# Designing a minibinder against a Borreliaceae aminopeptidase

The site on this Borreliaceae aminopeptidase posed a mixed chemical problem. Its helices presented aromatic and aliphatic side chains interspersed with charged ones, while a strand offered backbone groups for hydrogen bonding. A binder had to cover the nonpolar surface without leaving polar groups buried and unpaired.

Target sequence: MKKDLIKYAELIILKGINLQKNQCVLITGSIENYEFLRILAQKAYEYGAKYVELNIEDTEILKSRLQSTPENLLEFIPDFKHKFFEEMINEKWAKIRIDNTENLDALKEYDNKKISKYFQALKLASKNISSAMMNNELAWCTICAPGPKWASKVLNKPESQKTLEEFF

Starting minibinder, 64 residues: DDYKEVEVKDDDGKTYIFLYLKSMRDKFVLKNSGSDPDDKVLAYKDKDGKIKVFINGKVYEVKQ

Modelled complex:
């Protein structure tokens, strides 16, 4: 089990982003995947990364912000985020994104206008780095570990062990 | 080398490249994916060993 995760991390580092000696790496993922994020970071340093930044996303914290924060403040993106994205472009960082398929509907109970404002602000703030990624100006890859919620959505079937087995 | 590479084109002709380990059914890496934060892209191997790819709401079957 852990041996398989190490092989997966090696595939991501060596082939997914083709890590270069002394390259900086951003690893983005959910708190639920923290053990794997740690393995990825450790392998990145083993293979010569200069610096690894972890961006850990926690849905429970996002829920708190959506609950407590007025709609107009959900558009706020701190200036240091903009500066960080520009550094990643200028210094040719590599980026690894770990999608968490089991949080797909975590926000369904919340105000759609707030959710839309939040994601629109993120999309706008990431416009330049997204464009650079589309033009292959920096190395990047995405991984995803499917679970019951993802299988249900992809197959358009009830969330169940049977549906998950069909996915596999 | 125990990994494989698979290329998939969506209906708009956009190319997605997936890497996977042959020994692992659900361990895929998307290289060079769509860069839009809203893109949802996943590759998986079904119980019959066939590679399928979900791209933004649509499933593609890939021959190996």
């Amino acid at each position: 089990m852990k041996k398989d995760l190490i092989k997966y991390a090696e595939l991501i580092i060596l082939k997914g982003i083709n890590l270069q000696k002394n390259q900086c790496v951003l690893i983005t993922g959910s708190i639920e995947n923290y053990e794997f994020l740690r393995i990825l970071a450790q392998k990145a340093y083993e293979y010569g990364a200069k610096y690894v930044e972890l961006n850990i996303e926690d849905t429970e914290i996002l829920k708190s912000r959506l609950q407590s924060t007025p709609e107009n403040l959900l558009e706020f993106i701190p200036d240091f985020k903009h500066k960080f994205f520009e550094e990643m472009i200028n210094e040719k960082w590599a980026k690894i994104r770990i999608d968490n398929t089991e949080n797909l509907d975590a926000l369904k109970e919340y105000d759609n206008k707030k959710i839309s404002k939040y994601f629109q602000a993120l999309k706008l703030a990431s416009k330049n780095i997204s464009s650079a990624m589309m033009n292959n100006e920096l190395a990047w890859c995405t991984i995803c570990a499917p679970g019951p919620k993802w299988a249900s959505k992809v197959l358009n079937k009830p969330e169940s062990q049977k549906t998950l087995e069909e996915f596999f | 080398d125990d990994y494989k590479e698979v290329e998939v084109k969506d209906d708009d002709g956009k190319t997605y490249i997936f890497l996977y380990l042959k020994s692992m059914r659900d361990k895929f890496v998307l290289k060079n994916s769509g860069s839009d934060p809203d893109d949802k892209v996943l590759a998986y191997k079904d119980k019959d060993g066939k590679i399928k790819v979900f791209i933004n709401g649509k499933v593609y079957e890939v021959k190996q």

None of these binders was made or assayed, and all structures and binding effects are computed predictions.

In the starting model, the binder's third strand paired with the target through a backbone hydrogen bond from L30 to target T142. Binder Y3, L19, L21 and V29 gathered around target L11, while binder L42, Y44 and F54 covered a patch that included target W150, V154 and F167. Each variant carried one substitution and was compared with the template, the best design up to that point.

## Variant 1: S35N

Replacing the binder's loop serine with asparagine was predicted to stabilize the complex. S35 had only grazed target M134 and W140, whereas N35 rested against W140. Nearby, binder N32 gained a hydrogen bond to target W140, and binder P37 settled against target S130. The benefit may have come from a polar residue that seated the whole loop better, more than from the tryptophan contact itself. S35N entered the template.

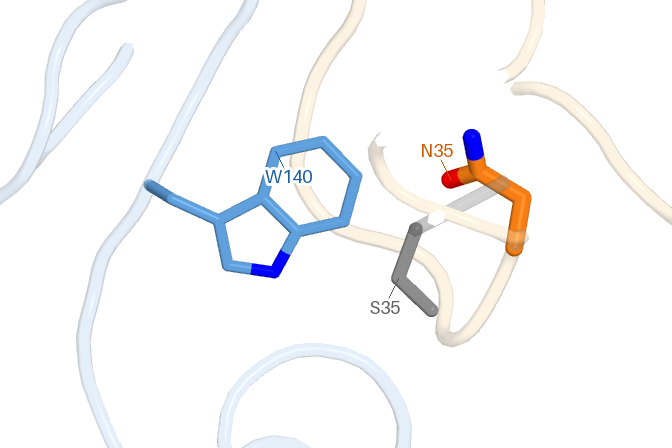
S35N beside target W140, with the old binder laid onto the new pose, the old side chain in gray, the new one in orange and the target in blue. Throughout, dashed lines are the polar contacts of just the one model drawn; some don't hold up in repeat predictions, and the text doesn't count them.

## Variant 2: K31Q

Glutamine in place of K31, in the binder's third strand, was predicted to destabilize the complex severely. The lysine had made only glancing contact with target G16, W140 and C141, yet the variant had no reliable bound pose. Such slight contacts did not explain the loss, although the positive charge may have mattered. The template kept K31.

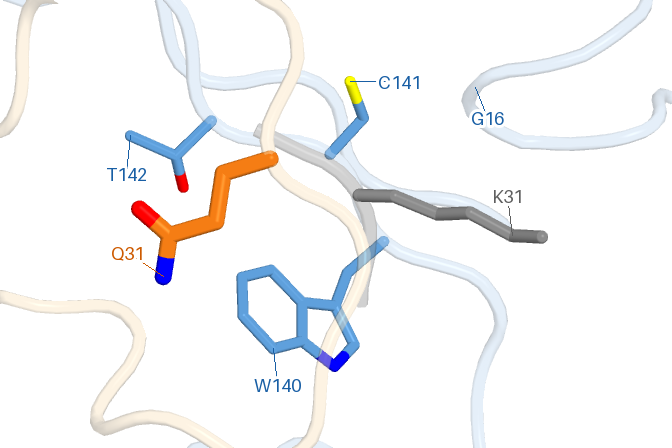
The K31Q site with target G16, W140, C141 and T142.

## Variant 3: K40E

A charge reversal at binder loop position 40 was predicted to stabilize the complex greatly. K40 had formed a salt bridge with target D99, and E40 formed one with target K153 instead. Binder F54 also came to lie against K153, and binder M24 against target Y8. Three packing contacts disappeared: binder D26 with target F168, binder V29 with target Y8, and binder P37 with target W140.

Target K153 was plausibly the better partner because it could be engaged in two ways, with a carboxylate at its charged tip and an aromatic ring along its hydrocarbon stem. K40E was carried forward with S35N.

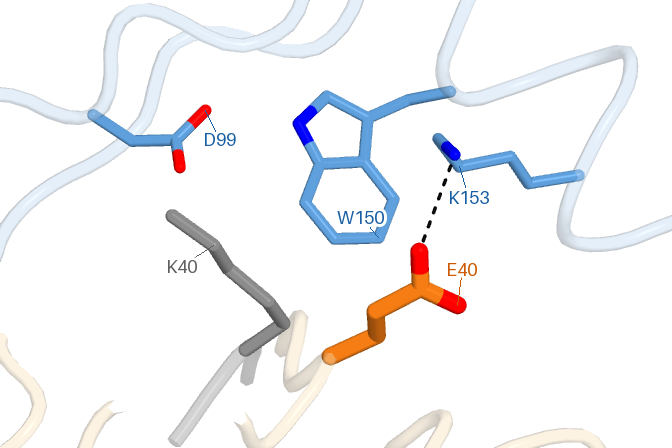
K40E shown with target D99, W150 and K153.

## Variant 4: N32I

Isoleucine at position 32, in the loop after the binder's third strand, brought a large predicted destabilization. N32 had hydrogen-bonded to target N136, lain against target W140 and paired with that residue's backbone. The variant could not be placed with confidence. Isoleucine has no side-chain donor or acceptor, and its branching near the backbone may also have disturbed the loop. N32 stayed.

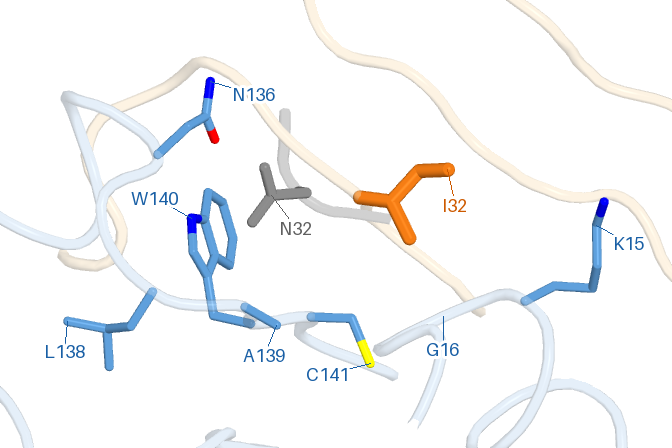
The N32I site among target residues including N136, L138, A139 and W140.

## Variant 5: L42V

Shortening L42 to valine in the binder's fourth strand was predicted to destabilize the complex strongly. Leucine had reached target C144, P146 and W150, but valine retained only W150. The salt bridge from binder E40 to target K153 was lost too, as was the contact of binder F54 with target V154. Leucine's extra reach apparently filled this nonpolar patch and helped position its neighbours, and it remained in the template.

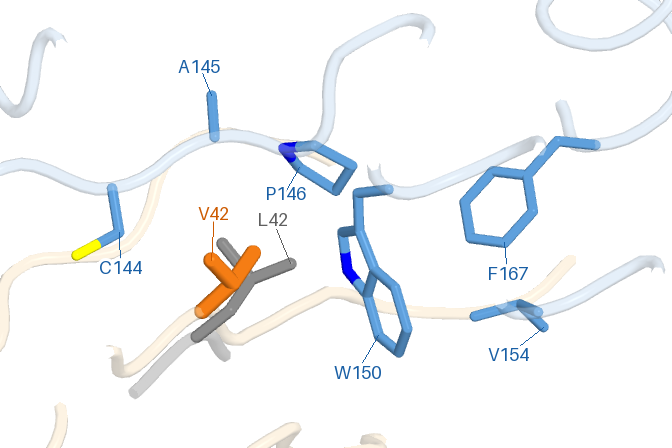
L42V with target C144, A145, P146, W150, V154 and F167.

## Variant 6: L19P

With proline at position 19 in the binder's second strand, the complex was predicted to be far less stable. L19 had lain against target L11 and K15, and no dependable pose emerged after the substitution. Proline lacks a backbone NH and fits poorly within most strands, so it probably harmed the binder's sheet as well as removing a hydrophobic contact. It was not adopted.

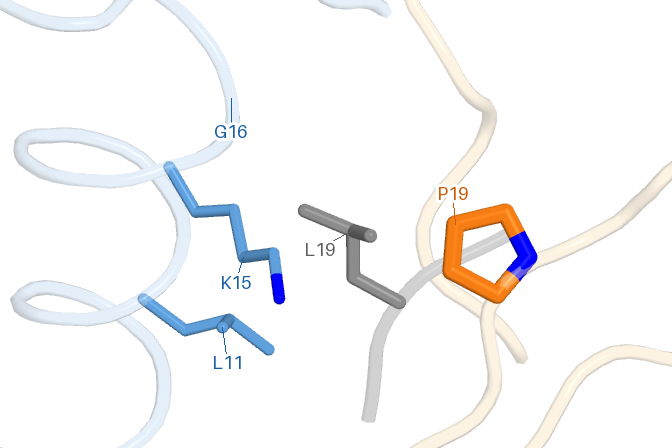
The L19P site beside target L11, K15 and G16.

## Variant 7: N35V

Changing binder loop residue 35 to valine was predicted to destabilize the complex markedly. In this template N35 only brushed target M134 and W140. Valine made fuller contact with W140, but the hydrogen bond between binder N32 and target N136 was lost. Touching the tryptophan was evidently insufficient, and a branched, nonpolar residue may have distorted the loop's polar contacts. The template retained asparagine.

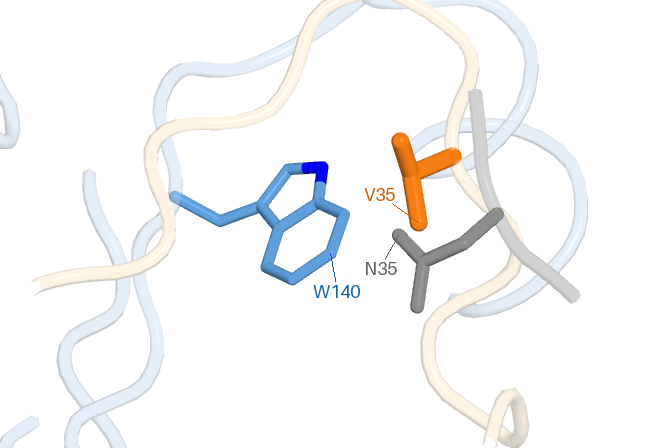
N35V next to target W140.

## Variant 8: L21F

Enlarging L21 to phenylalanine in the binder's second strand produced a steep fall in predicted stability. Leucine had fitted against target K7 and L11, whereas the variant found no convincing position on the target. Both side chains are hydrophobic, which suggested a problem of shape: a broad, rigid ring may not have fitted against this helix. L21 was kept.

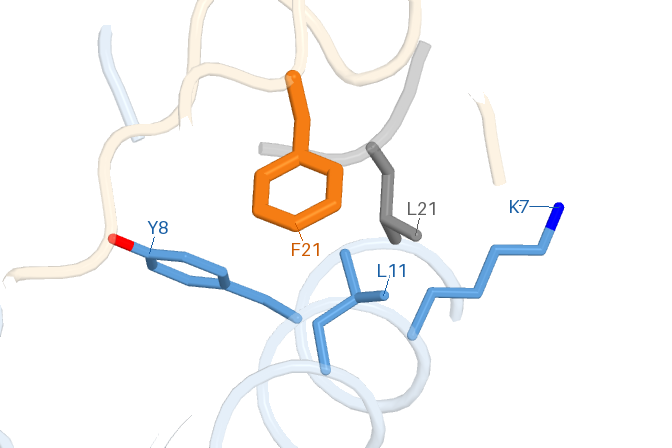
The L21F site with target K7, Y8 and L11.

## Variant 9: N32F

Phenylalanine at binder loop position 32 was predicted to destabilize the complex heavily. A ring might in principle have packed against target W140, but it could not replace asparagine's hydrogen bond to target N136, and the bound pose became uncertain. Together with N32I, this pointed to a need for a compact polar side chain here. The template was unchanged.

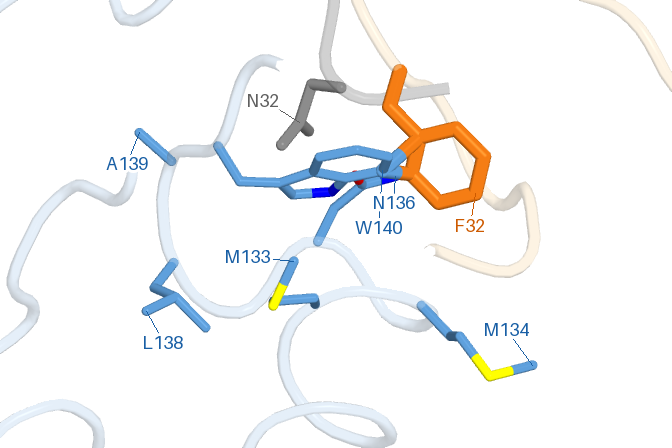
The N32F site with target M133, M134, N136, L138, A139 and W140.

## Variant 10: L30K

Lysine in place of L30, in the binder's third strand, was predicted to stabilize the complex. Leucine had both packed against target T142 and shared a backbone hydrogen bond with it. Lysine kept the hydrogen bond and gave up the packing, while neighbouring binder V29 regained contact with target Y8.

Position 30 therefore seemed to contribute mainly through its backbone. A charged side chain may have suited a partly exposed location, although no new salt bridge appeared. L30K joined S35N and K40E in the template.

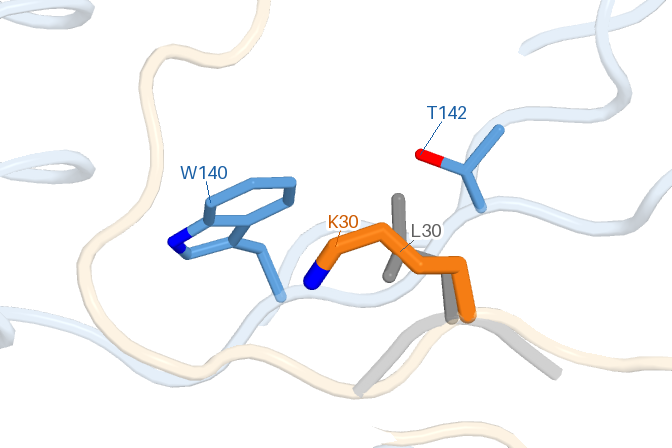
L30K alongside target W140 and T142.

## Variant 11: V29Q

A large predicted destabilization followed the substitution of glutamine for V29 in the binder's third strand. Valine had nestled among target Y8, I12 and C141, and without it no trustworthy pose was obtained. Glutamine is longer and polar, so it probably crowded this hydrophobic spot or buried an amide without partners. V29 remained.

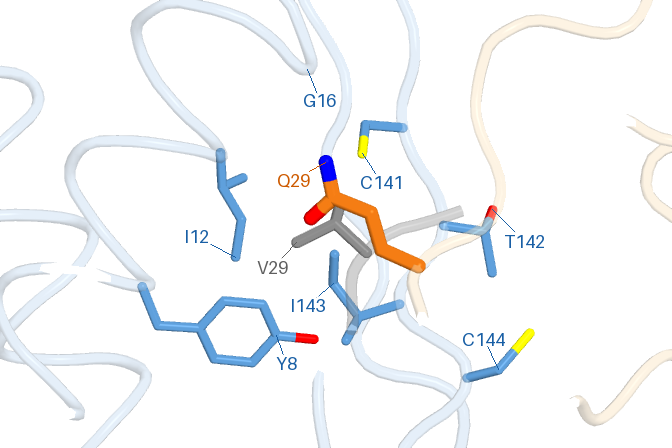
The V29Q site amid target residues including Y8, I12, C141 and I143.

## Variant 12: K31Q

Repeated on the template that now carried K30, K31Q was again predicted to destabilize the complex severely. Binder K31 had only skimmed target K15, G16, W140 and C141, and the glutamine variant once more lacked a well-defined pose. A lysine next door in the strand apparently could not take over its role. K31 was retained.

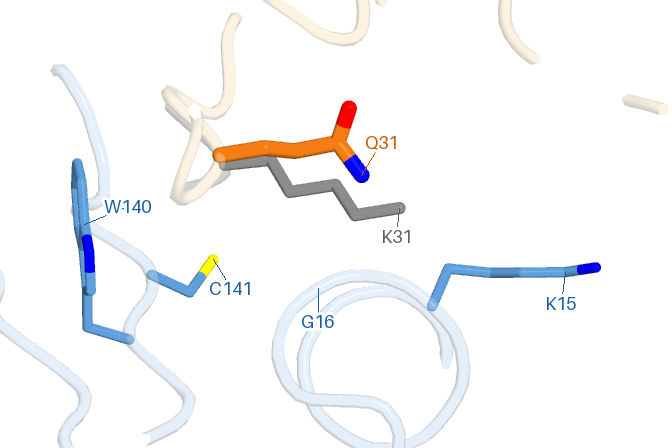
The K31Q site with target K15, G16, W140 and C141.

## Variant 13: F54V

Trimming F54 to valine in the binder's fifth strand was predicted to destabilize the complex greatly. The ring had spanned target W150, K153 and V154, while valine reached only W150. Two salt bridges also vanished, from binder E40 to target K153 and from binder D38 to target K123. As with L42V, reduced hydrophobic bulk seemed to loosen charge pairing as well. The template kept phenylalanine.

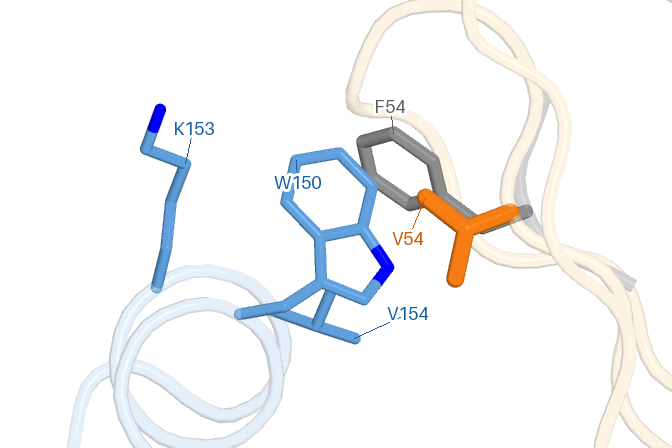
F54V with target W150, K153 and V154.

## Variant 14: D36I

The complex was predicted to be much less stable when isoleucine replaced binder loop residue D36. Aspartate had rested against target M134, seemingly a reasonable partner for isoleucine, yet the variant could not be positioned reliably. That contact did not account for the result. Aspartate often supports tight turns, so the loop's shape may have suffered. D36 stayed.

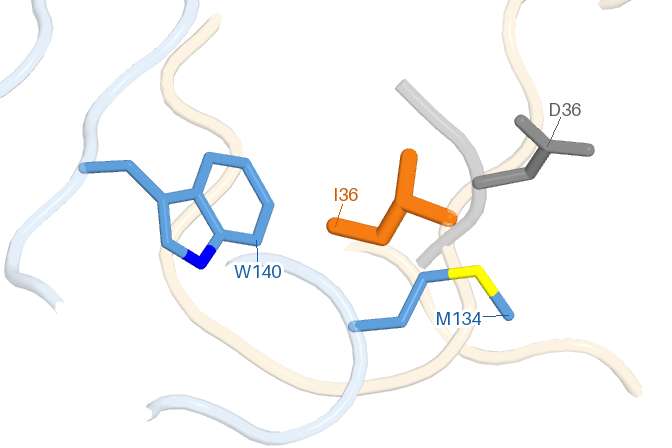
The D36I site near target M134 and W140.

## Variant 15: D26A

Alanine at binder loop position 26 was predicted to destabilize the complex sharply. D26 had no persistent target contact, whereas A26 lay against target P146 and F167 in a shifted pose. Binder R25 and Y44 gained contacts with target F167 and W150, respectively, and the backbone of binder P37 hydrogen-bonded to target R97.

In exchange, binder L19 left target L11, binder N32 lost its backbone pairing with target W140, and binder G34 lost its backbone hydrogen bond to target N136. The new contacts apparently could not compensate for the original alignment, and D26A was dropped.

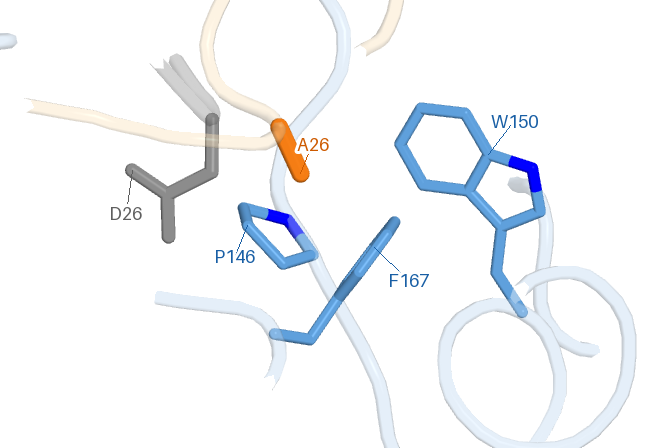
D26A with target P146, W150 and F167, the old binder laid onto the new pose.

## Variant 16: S33K

Exchanging the binder's loop residue S33 for lysine caused a major loss of predicted stability. Serine had made only marginal contact with target N136, and the variant gave no credible bound arrangement. The contact offered little explanation, though a long, charged side chain might have disturbed the hydrogen bonds of adjacent binder N32 and G34. Serine was kept.

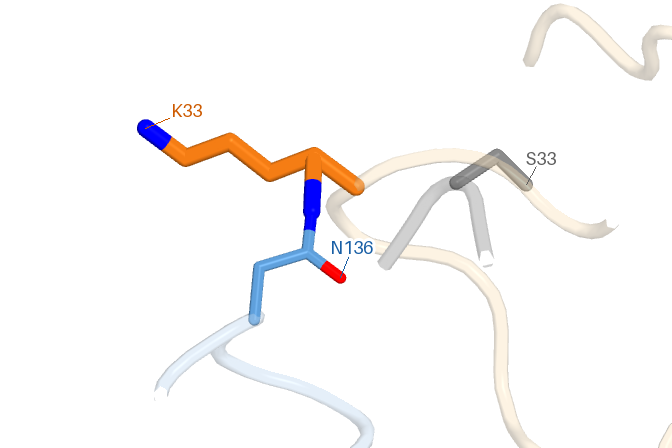
The S33K site beside target N136.

## Variant 17: K27F

Phenylalanine in place of K27, in the loop before the binder's third strand, was predicted to destabilize the complex strongly. Both residues packed against target Y8. However, the backbone hydrogen bond to that tyrosine moved from binder F28 to F27. This may have reflected a less favorable entry into the strand, although the exchange alone hardly explained so large an effect. K27 remained.

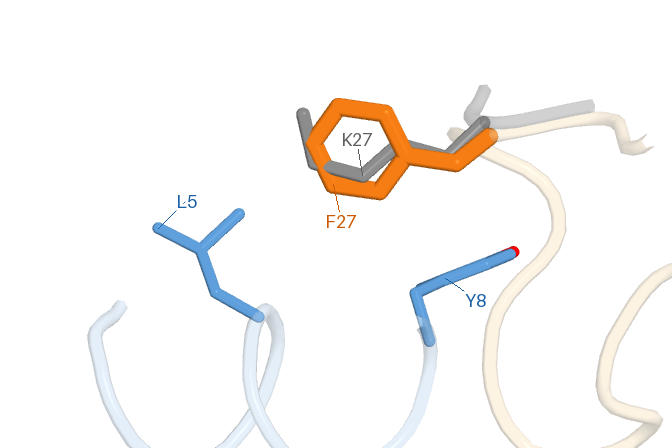
K27F with target L5 and Y8.

## Variant 18: K45R

Arginine at position 45 in the binder's fourth strand left the predicted stability of the complex essentially unchanged. K45 had merely grazed target F167, and R45 made no lasting target contact. This was consistent with a peripheral position accepting another long, positive side chain. With no clear gain, the template kept lysine.

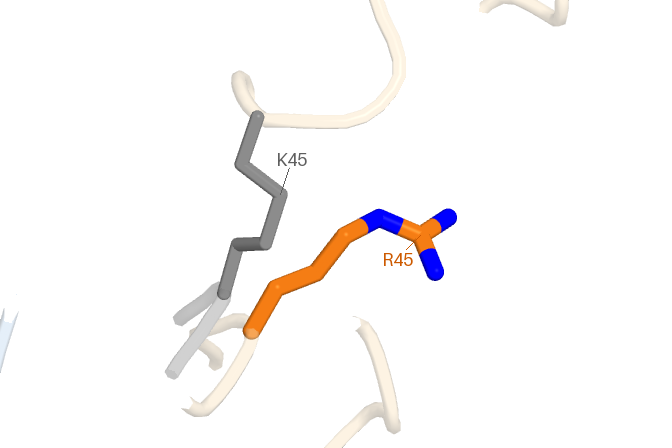
Close-up of K45R, with no target residue near enough to be drawn.

## Variant 19: K31D

Reversing the charge at position 31 in the binder's third strand was predicted to destabilize the complex drastically. K31 had been in light contact with target K15, G16, W140 and C141, and the aspartate variant had no reliable pose. Glutamine and aspartate both removed a positive charge and shortened the side chain, so either property could have mattered, but the contacts left the cause unresolved. K31D was not adopted.

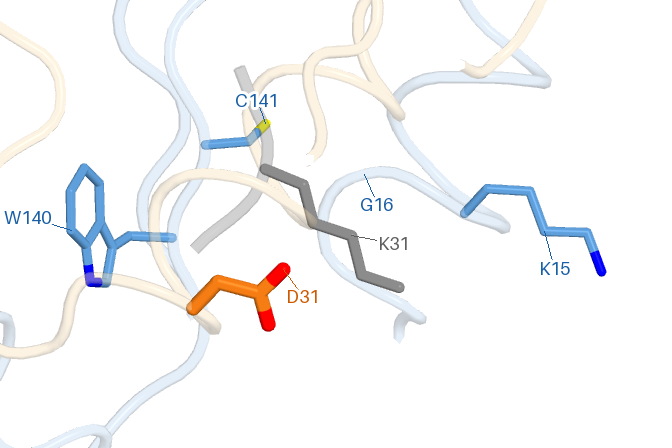
K31D with target K15, G16, W140 and C141, the variant laid onto the earlier design's pose.

## The final template

The best design combined L30K, S35N and K40E. It was predicted to form a far more stable complex than the starting binder, and its interface was modelled with confidence.

Final sequence: DDYKEVEVKDDDGKTYIFLYLKSMRDKFVKKNSGNDPDDEVLAYKDKDGKIKVFINGKVYEVKQ

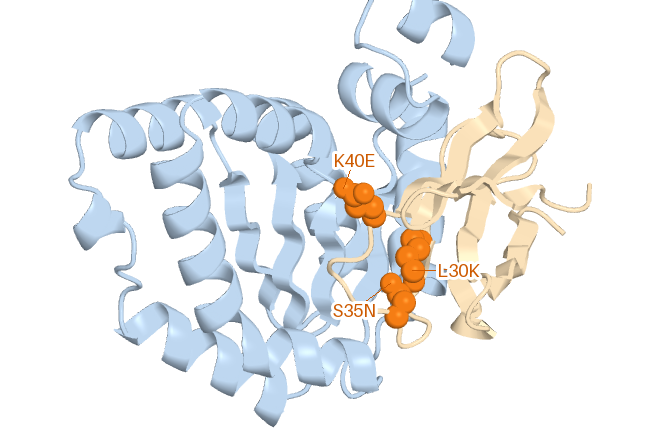
The whole final complex, with the target in pale blue, the binder in pale orange and the side chains that differ from the start as orange spheres.

## What the target wants from a binder

The predictions favored a backbone-paired strand supported by closely fitted hydrophobic side chains. Binder F28, K30 and N32 paired with the backbones of target C144, T142 and W140, respectively. Against the target helix bearing Y8, L11 and I12, the preferred binder residues were aliphatic: leucine at 19 and 21 and valine at 29. Around target W150, the models favored the reach of binder L42 and the broad ring of F54.

Among the binder's polar positions, the predictions favored glutamate at 40 to pair with target K153, asparagine at 32 to hydrogen-bond with target N136 and W140, asparagine at 35, and lysine over leucine at 30. They also favored retaining binder D26, K27, K31, S33 and D36, whose importance was easy to underestimate from their direct contacts.

The changes to avoid, according to the models, were proline at 19, an aromatic ring at 21 or 27, a longer polar residue at 29, smaller side chains at 42 or 54, and hydrophobic replacements at 32, 35 or 36. Added nonpolar contact was predicted to be a poor trade when it displaced the hydrogen bonds that aligned the binder with the target.